A phenylalanine on one of the target's helices offers its broad aromatic ring to the binder, with an aspartate and an arginine close beside it. The target is an SCP2 domain-containing protein from Chloroflexota, and its partner is a 73-residue minibinder. The structures and outcomes described here are all model predictions, untested by experiment.

Target sequence: MADIEFPSVEWFQALADITKEDPTYRKFGRLNAVIVFKCGDKHISTNFDVLNIHEIREVGENARRDADFVIEMEPDVWRGMLDDIKKNGHASLDWTLNTLDLRFDEPIHRNELQDGFKADMFFRYNPSLQAFFDNAAKIPTKFVAPVA

Starting binder: DREIKNFIYRDLGELKIWVMEKGGLDEASAERAEELFAKAENALDAAEGDDYDDYYAALREIFEYYREAKRAQ

The predicted pose of the binder on its target:
């Protein structure tokens, strides 16, 4: 498989295709949300419809209001996470979604309404999301944005 | 089943190490955080089927406490 640019629809589609067949993800089988992944100015929307990960598309900032929540990190943080997953086969210590949500002044998970149910969705779906991103170990990722 | 719990336990264990060793909490806050991690571990052990609601609530409590403790320091 040729290197796949991150962030892109192609990248999230490749990850989705792998994850649909992952026995660990299938056992969790609970992720039911529309999530926007924000990296710099790019927003990728993904519909996690239990085992069907689909409707992967690039969207504008306004689409955040239509998502159940947003995962937002700076490009270098995304790169650090994905590099760690590639090296170790899964996220470790500094680079799990749990740790990333605490490491910085603001949480990585965001929602527009900040209501109690939507605030809970990140925690409820965290294991499924971690399983999803751990599969990035199997993707030949290329980072296009310049790193300073 | 046990494979799912083991996956979650690994994630919780790594979070605990990070909070306790790298999180920068003072002694009183670290002691309270450790109690909250024990609560989450017990809730995870007690979870049956796909009912992990107590675990998720305990995990959220850890996050809220950590952020409040850091602000107070």

That ring is target Phe123, and the binder's third helix meets it with Tyr56, Leu59, Arg60 and Phe63. The binder's first helix runs from target Lys27 and Phe28 across to target Leu93 and Asp94. Every replacement is made in the binder, and each variant is compared with the template, the best design so far.

## Position 15

With valine in place of Leu15, predicted binding is stronger. Both side chains rest against target Asn98 from the first helix. Elsewhere, binder Arg67 gains a salt bridge to target Asp101 and binder Arg60 reaches target Ala119, while binder Ile8 loses its contacts. The shorter side chain may let the helices settle differently. This variant becomes the template.

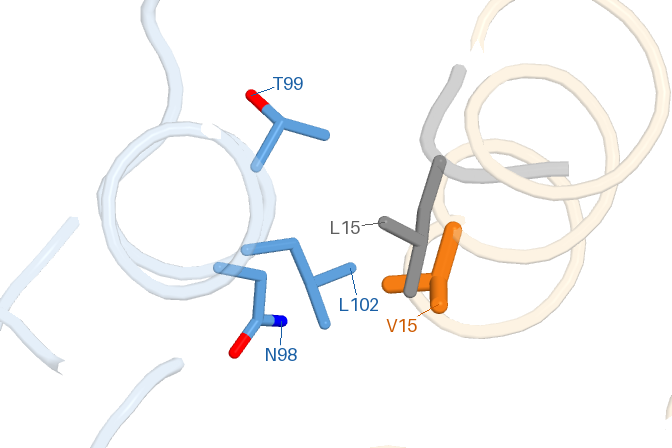
Valine (orange) in place of Leu15 (gray), with target Asn98, Thr99 and Leu102 in blue. The close-ups each come from a single predicted structure, whose polar contacts are dashed; the text goes by what most predictions agree on, which may be fewer bonds.

## Positions 22 and 56

Incorporating arginine in place of Lys22 and phenylalanine in place of Tyr56 is expected to leave affinity about the same. Arginine preserves the salt bridge to target Asp94. On the third helix, phenylalanine still lies against target Phe123 and Arg124 and adds Pro127. Charge and ring are both conserved, and the template stays.

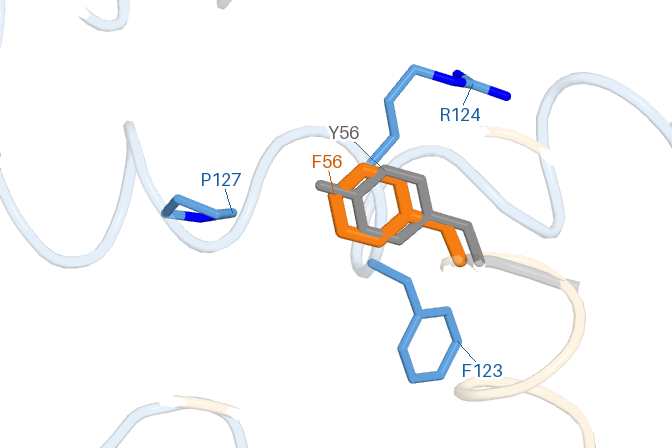
Phenylalanine in place of Tyr56, beside target Phe123, Arg124 and Pro127.

## Position 50

Set against the template, the variant with tryptophan in place of Asp50 is indistinguishable in modelled binding. The aspartate, in a binder loop, only grazes target Arg30, whereas the indole lies against both Arg30 and Phe28 of the target. The extra contact brings no evident benefit, and Asp50 remains.

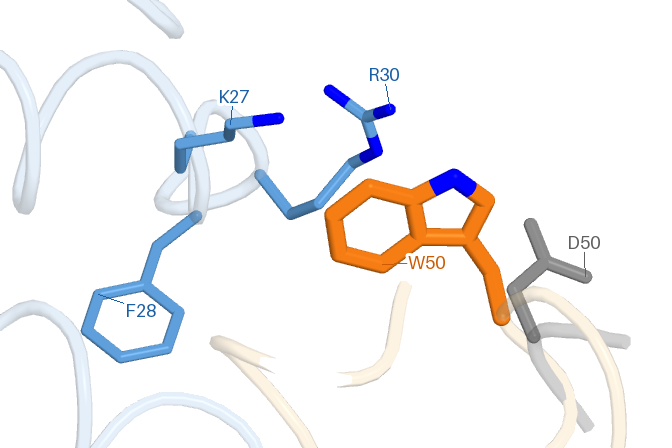
Tryptophan in place of Asp50, near target Lys27, Phe28 and Arg30.

## Position 8

For leucine in place of Ile8, the predicted effect on binding is favorable. Isoleucine has no steady contact with the target, and leucine just brushes target Pro127, which hardly explains the gain. Leucine's greater preference for a helix may help the first helix hold its shape. Leu8 is carried forward.

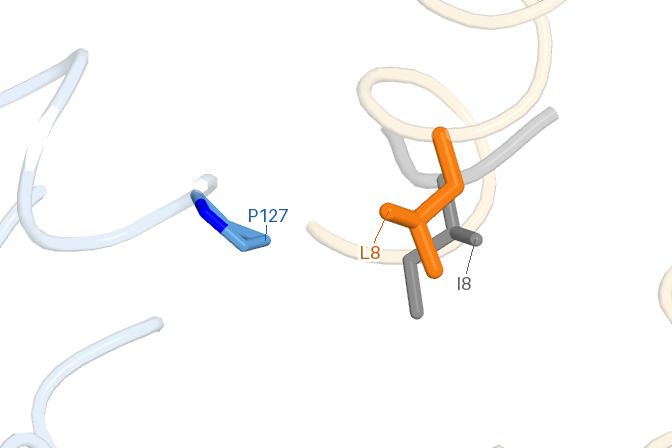
Leucine in place of Ile8, next to target Pro127.

## Position 63

Tyrosine in place of Phe63 is predicted to weaken binding greatly. This third-helix ring sits among target Asn98, Asp101, Leu102 and Phe123. Tyrosine keeps those neighbors and even adds hydrogen bonds to target Asn98, including its backbone. Perhaps the longer side chain fits poorly, or the bonds fail to repay stripping water from its hydroxyl. Phe63 stays.

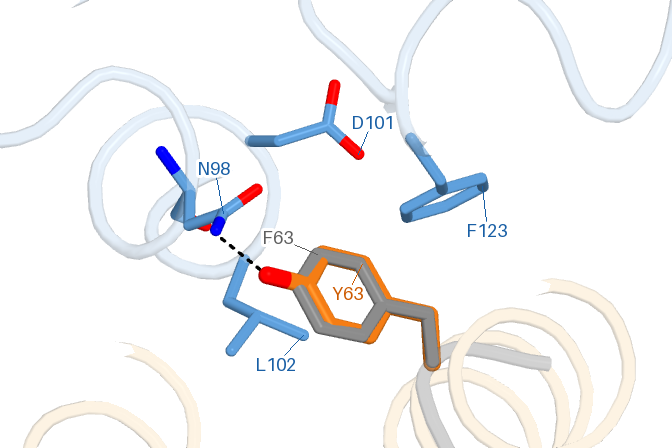
Tyrosine in place of Phe63, among target Asn98, Asp101, Leu102 and Phe123.

## Positions 63 and 66

With histidine in place of Phe63 and phenylalanine in place of Tyr66, computed binding is about the same. Histidine keeps the old ring's neighbors and hydrogen-bonds to target Asp101, while binder Phe66 still touches target Leu102. Position 63 seems to accept some polarity in a compact ring, although the two replacements could offset each other. Neither is kept.

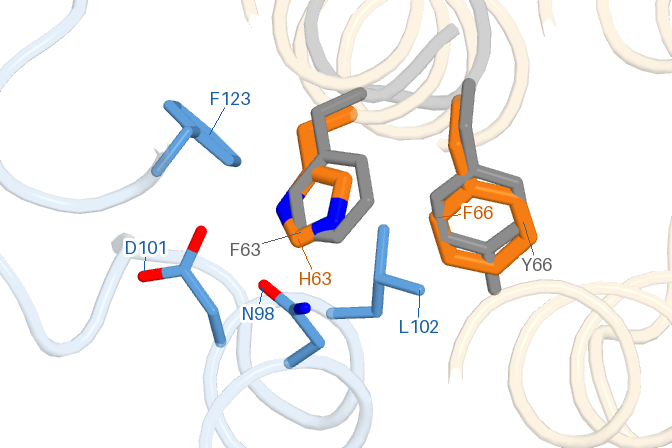
Histidine in place of Phe63 and phenylalanine in place of Tyr66, with target Asn98, Asp101, Leu102 and Phe123.

## Position 3

Incorporating arginine in place of Glu3 is not expected to alter affinity appreciably. At the start of the first helix, glutamate forms a salt bridge with target Lys27, hydrogen-bonds to target Thr24 and touches target Phe28. Arginine merely leans on the lysine. Those polar bonds seem worth little, perhaps because water competes for them. The template is unchanged.

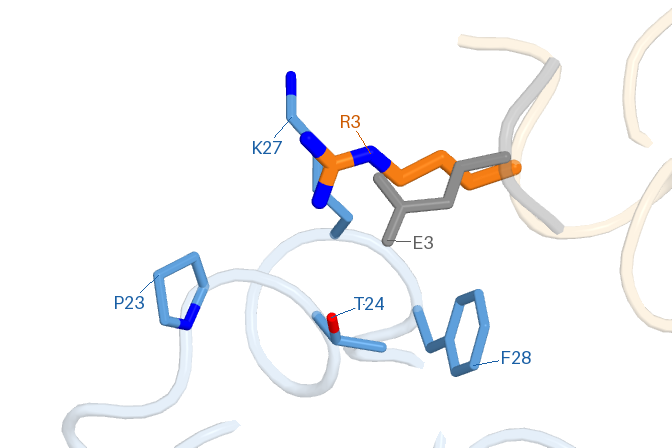
Arginine in place of Glu3, near target Pro23, Thr24, Lys27 and Phe28.

## Positions 4 and 14

Compared with the template, the variant with tyrosine in place of Ile4 and arginine in place of Glu14 is inferior in predicted binding. Tyrosine extends the contact with target Phe28 to Arg30 and Pro127. Farther along the first helix, arginine meets target Leu93 as glutamate does, but with the opposite charge. These contacts do not reveal the cause, and both replacements are dropped.

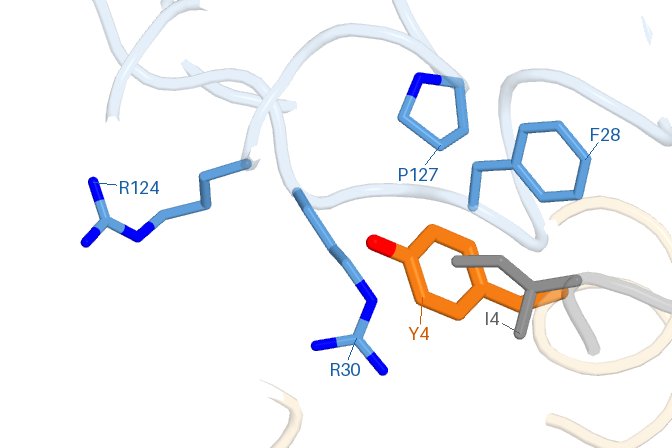
Tyrosine in place of Ile4, with target Phe28, Arg30, Arg124 and Pro127.

## Positions 11 and 67

For tyrosine in place of Asp11 and isoleucine in place of Arg67, the computed effect on binding is strongly unfavorable. Arginine forms a salt bridge with target Asp101 and hydrogen-bonds to the target backbone at Asp101 and Phe104. Isoleucine can do neither and retains only the contact with target Pro107. Tyrosine, meanwhile, trades a hydrogen bond to target Asn98 for contact with target Pro127. Losing the arginine's network is a plausible cause, but either replacement could contribute. Neither is adopted.

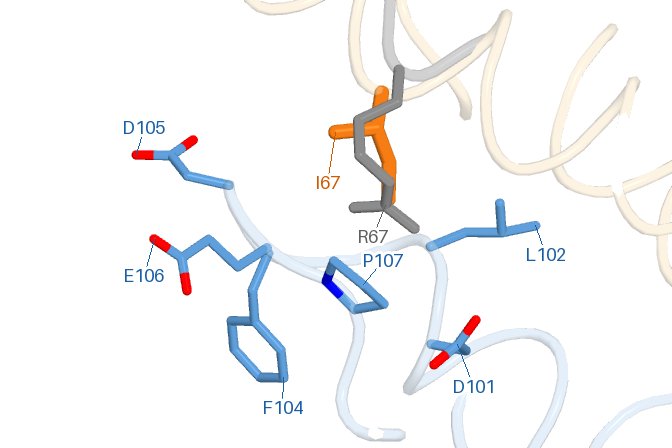
Isoleucine in place of Arg67, beside target Asp101, Leu102 and the loop from Phe104 to Pro107.

## Positions 1 and 7

Serine in place of Asp1, together with glutamine in place of Phe7, is predicted to strengthen binding. The terminal residue shifts its glancing contact from target Lys27 to Arg30. Glutamine stays against target Phe28 and Pro127 but gives up Gln130. Farther along, binder Trp18 regains a hydrogen bond to target Asp94, and binder Lys22 settles against target Leu93 and Asp94, though binder Glu3 and Asp11 lose hydrogen bonds. The first helix may sit better overall, but neither replacement can be credited alone. Both enter the template.

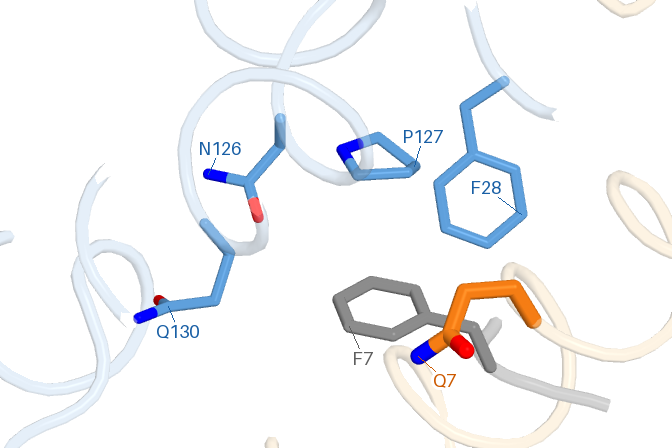
Glutamine in place of Phe7, near target Phe28, Asn126, Pro127 and Gln130.

## Position 3 revisited

With tryptophan in place of Glu3, modelled binding is essentially the same. In this template the glutamate only skims target Lys27 and Phe28. Tryptophan lies along the lysine, but binder Ile4 loses touch with target Phe28, so one contact may simply substitute for another. Glu3 stays.

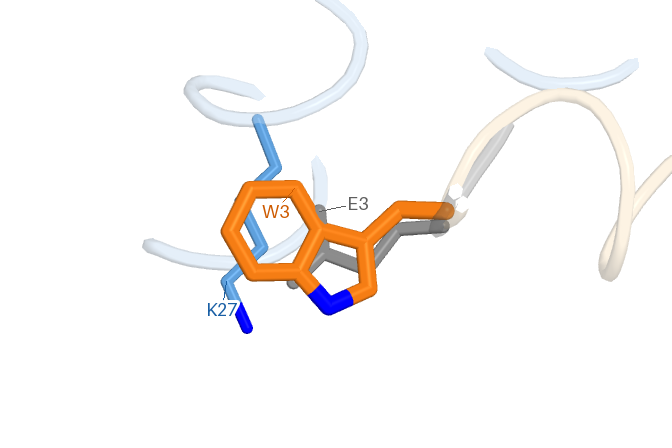
Tryptophan in place of Glu3, beside target Lys27.

## Positions 63 and 66 revisited

Incorporating valine in place of Phe63 and glutamate in place of Tyr66 is expected to reduce affinity sharply. Valine reaches target Leu102 and Phe123 but falls short of Asn98 and Asp101. Glutamate still touches target Leu102, now setting a charge beside a hydrophobic side chain. An underfilled site and a poorly placed charge could both matter, and the pair is discarded.

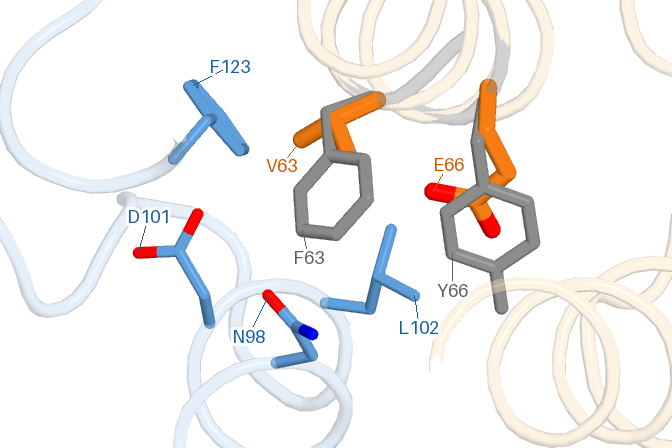
Valine in place of Phe63 and glutamate in place of Tyr66, with target Asn98, Asp101, Leu102 and Phe123.

## Valine at position 3

Set against the template, the variant with valine in place of Glu3 shows no clear difference in predicted binding. Valine turns the fleeting contacts with target Lys27 and Phe28 into steady packing. Since acidic, basic, aromatic and small aliphatic residues fare alike here, this position probably contributes little. The template stands.

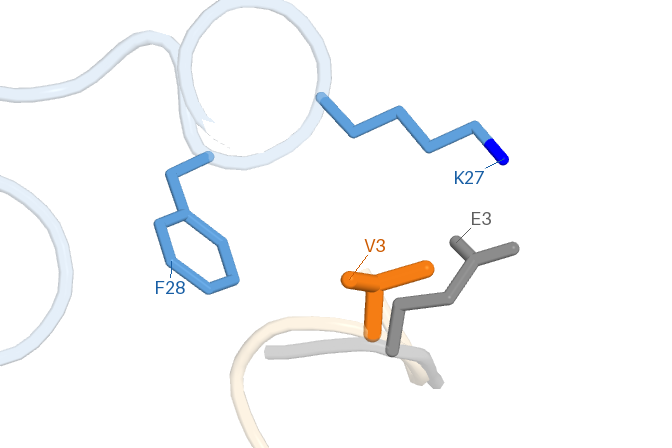
Valine in place of Glu3, next to target Lys27 and Phe28.

## Position 14

For leucine in place of Glu14, the modelled effect on binding is neutral. Both lie against target Leu93, which binder Ile17 now also touches. Glutamate's methylene groups may already supply the nonpolar contact that this target loop can use. Glu14 is retained.

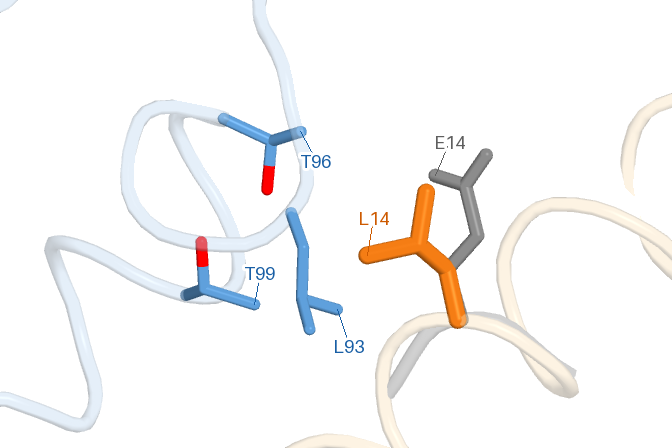
Leucine in place of Glu14, near target Leu93, Thr96 and Thr99.

## Positions 10 and 59

Isoleucine in place of Arg10 and methionine in place of Leu59 are together predicted to leave binding about unchanged. Neither side chain at position 10 engages the target steadily. Methionine, nonpolar and similar in size to leucine, takes over the contact with target Phe123. Neither replacement goes forward.

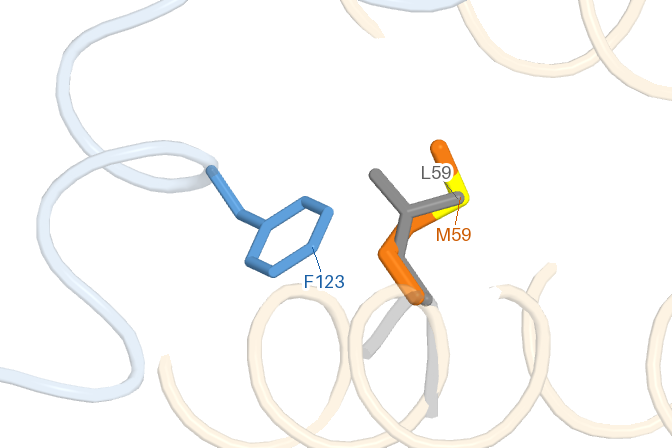
Methionine in place of Leu59, beside target Phe123.

## Methionine at position 4

With methionine in place of Ile4, computed binding is much the same. The longer, flexible side chain keeps the contact with target Phe28 and stretches to target Pro127. That added reach apparently earns little, and Ile4 remains.

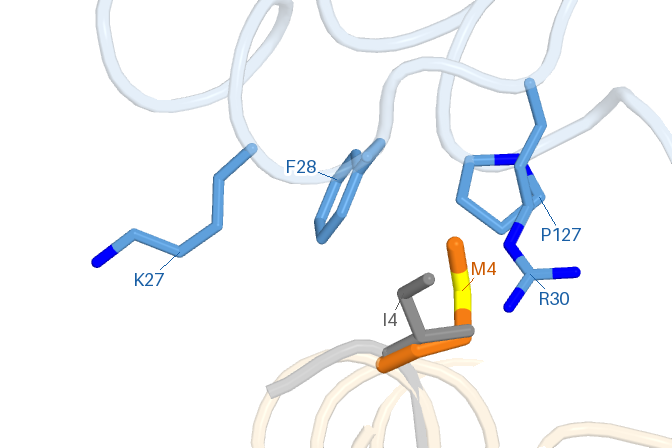
Methionine in place of Ile4, with target Lys27, Phe28, Arg30 and Pro127.

## Positions 59 and 60

Incorporating methionine in place of Leu59 and lysine in place of Arg60 is expected to make little difference to affinity. Both still touch target Phe123, but lysine loses the salt bridge to target Asp120 and the contact with target Ala119. That bridge looks dispensable, at least in this pairing. The template is kept.

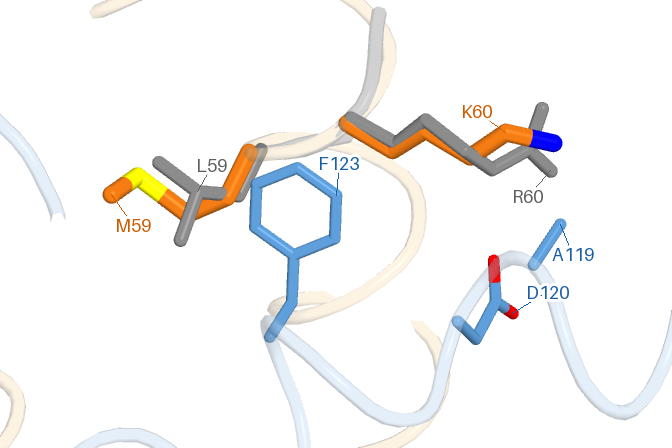
Lysine in place of Arg60 and methionine in place of Leu59, near target Ala119, Asp120 and Phe123.

## Phenylalanine at position 4

Compared with the template, the variant with phenylalanine in place of Ile4 is indistinguishable in predicted binding. The ring spans target Phe28, Arg30 and Pro127, where isoleucine meets only the first. As with methionine, wider coverage brings no clear return, and it is not adopted.

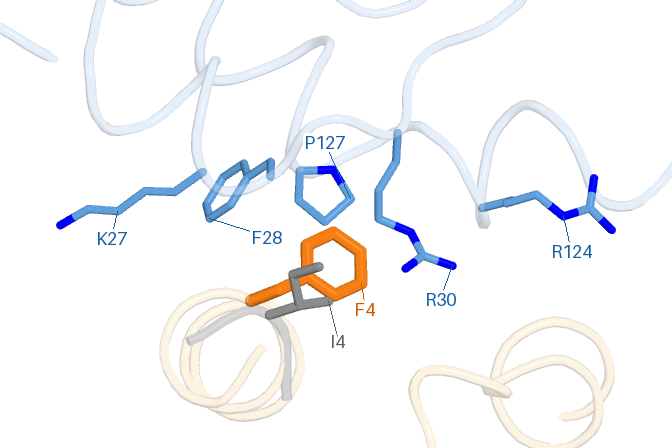
Phenylalanine in place of Ile4, among target Lys27, Phe28, Arg30, Arg124 and Pro127.

## Tyrosine at position 4

For tyrosine in place of Ile4 on its own, the predicted effect on binding is neutral. It touches target Phe28, Arg30 and Pro127 and hydrogen-bonds to the backbone of target Arg124, while binder Arg71 loses its links to target Asp105 and Glu106. This casts suspicion on binder Arg14 in the earlier pairing, although the template has since changed. Ile4 stays.

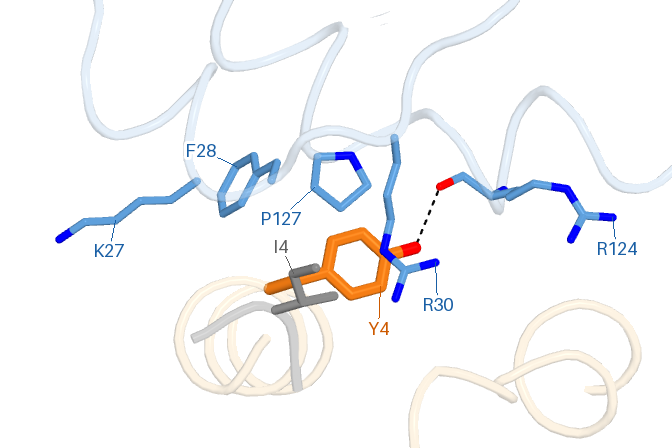
Tyrosine in place of Ile4, among target Lys27, Phe28, Arg30, Arg124 and Pro127.

## What the target asks of a binder

The best design overall carries Ser1, Gln7, Leu8 and Val15, and its predicted binding is far better than that of the starting binder.

Its sequence is: SREIKNQLYRDLGEVKIWVMEKGGLDEASAERAEELFAKAENALDAAEGDDYDDYYAALREIFEYYREAKRAQ

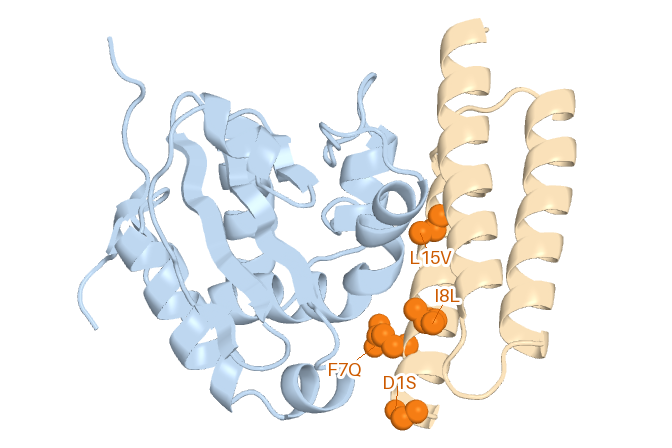
The whole final complex, with the target pale blue, the binder pale orange and side chains that differ from the start as orange spheres.

On the binder's third helix, the predictions favor a compact aromatic ring at position 63, between target Asn98, Asp101, Leu102 and Phe123. They also favor keeping a ring at 66 against target Leu102, and arginine at 67 to engage target Asp101 and the nearby backbone, though both inferences rest on paired replacements. An aromatic residue at 56 and a nonpolar one at 59 accompany target Phe123 throughout.

On the first helix, the predictions favor valine at 15, leucine at 8, and glutamine at 7 together with serine at 1. Binder Trp18, never varied, spans target Leu93, Thr99, Leu102 and Arg103, and a positive residue at 22 pairs with target Asp94. Extra bulk at binder positions 3, 4 and 50 offers no predicted advantage.

The clearest thing to avoid is tyrosine at 63. The predictions also strongly disfavor the binder pairs Val63 with Glu66 and Tyr11 with Ile67, and, less severely, Tyr4 with Arg14.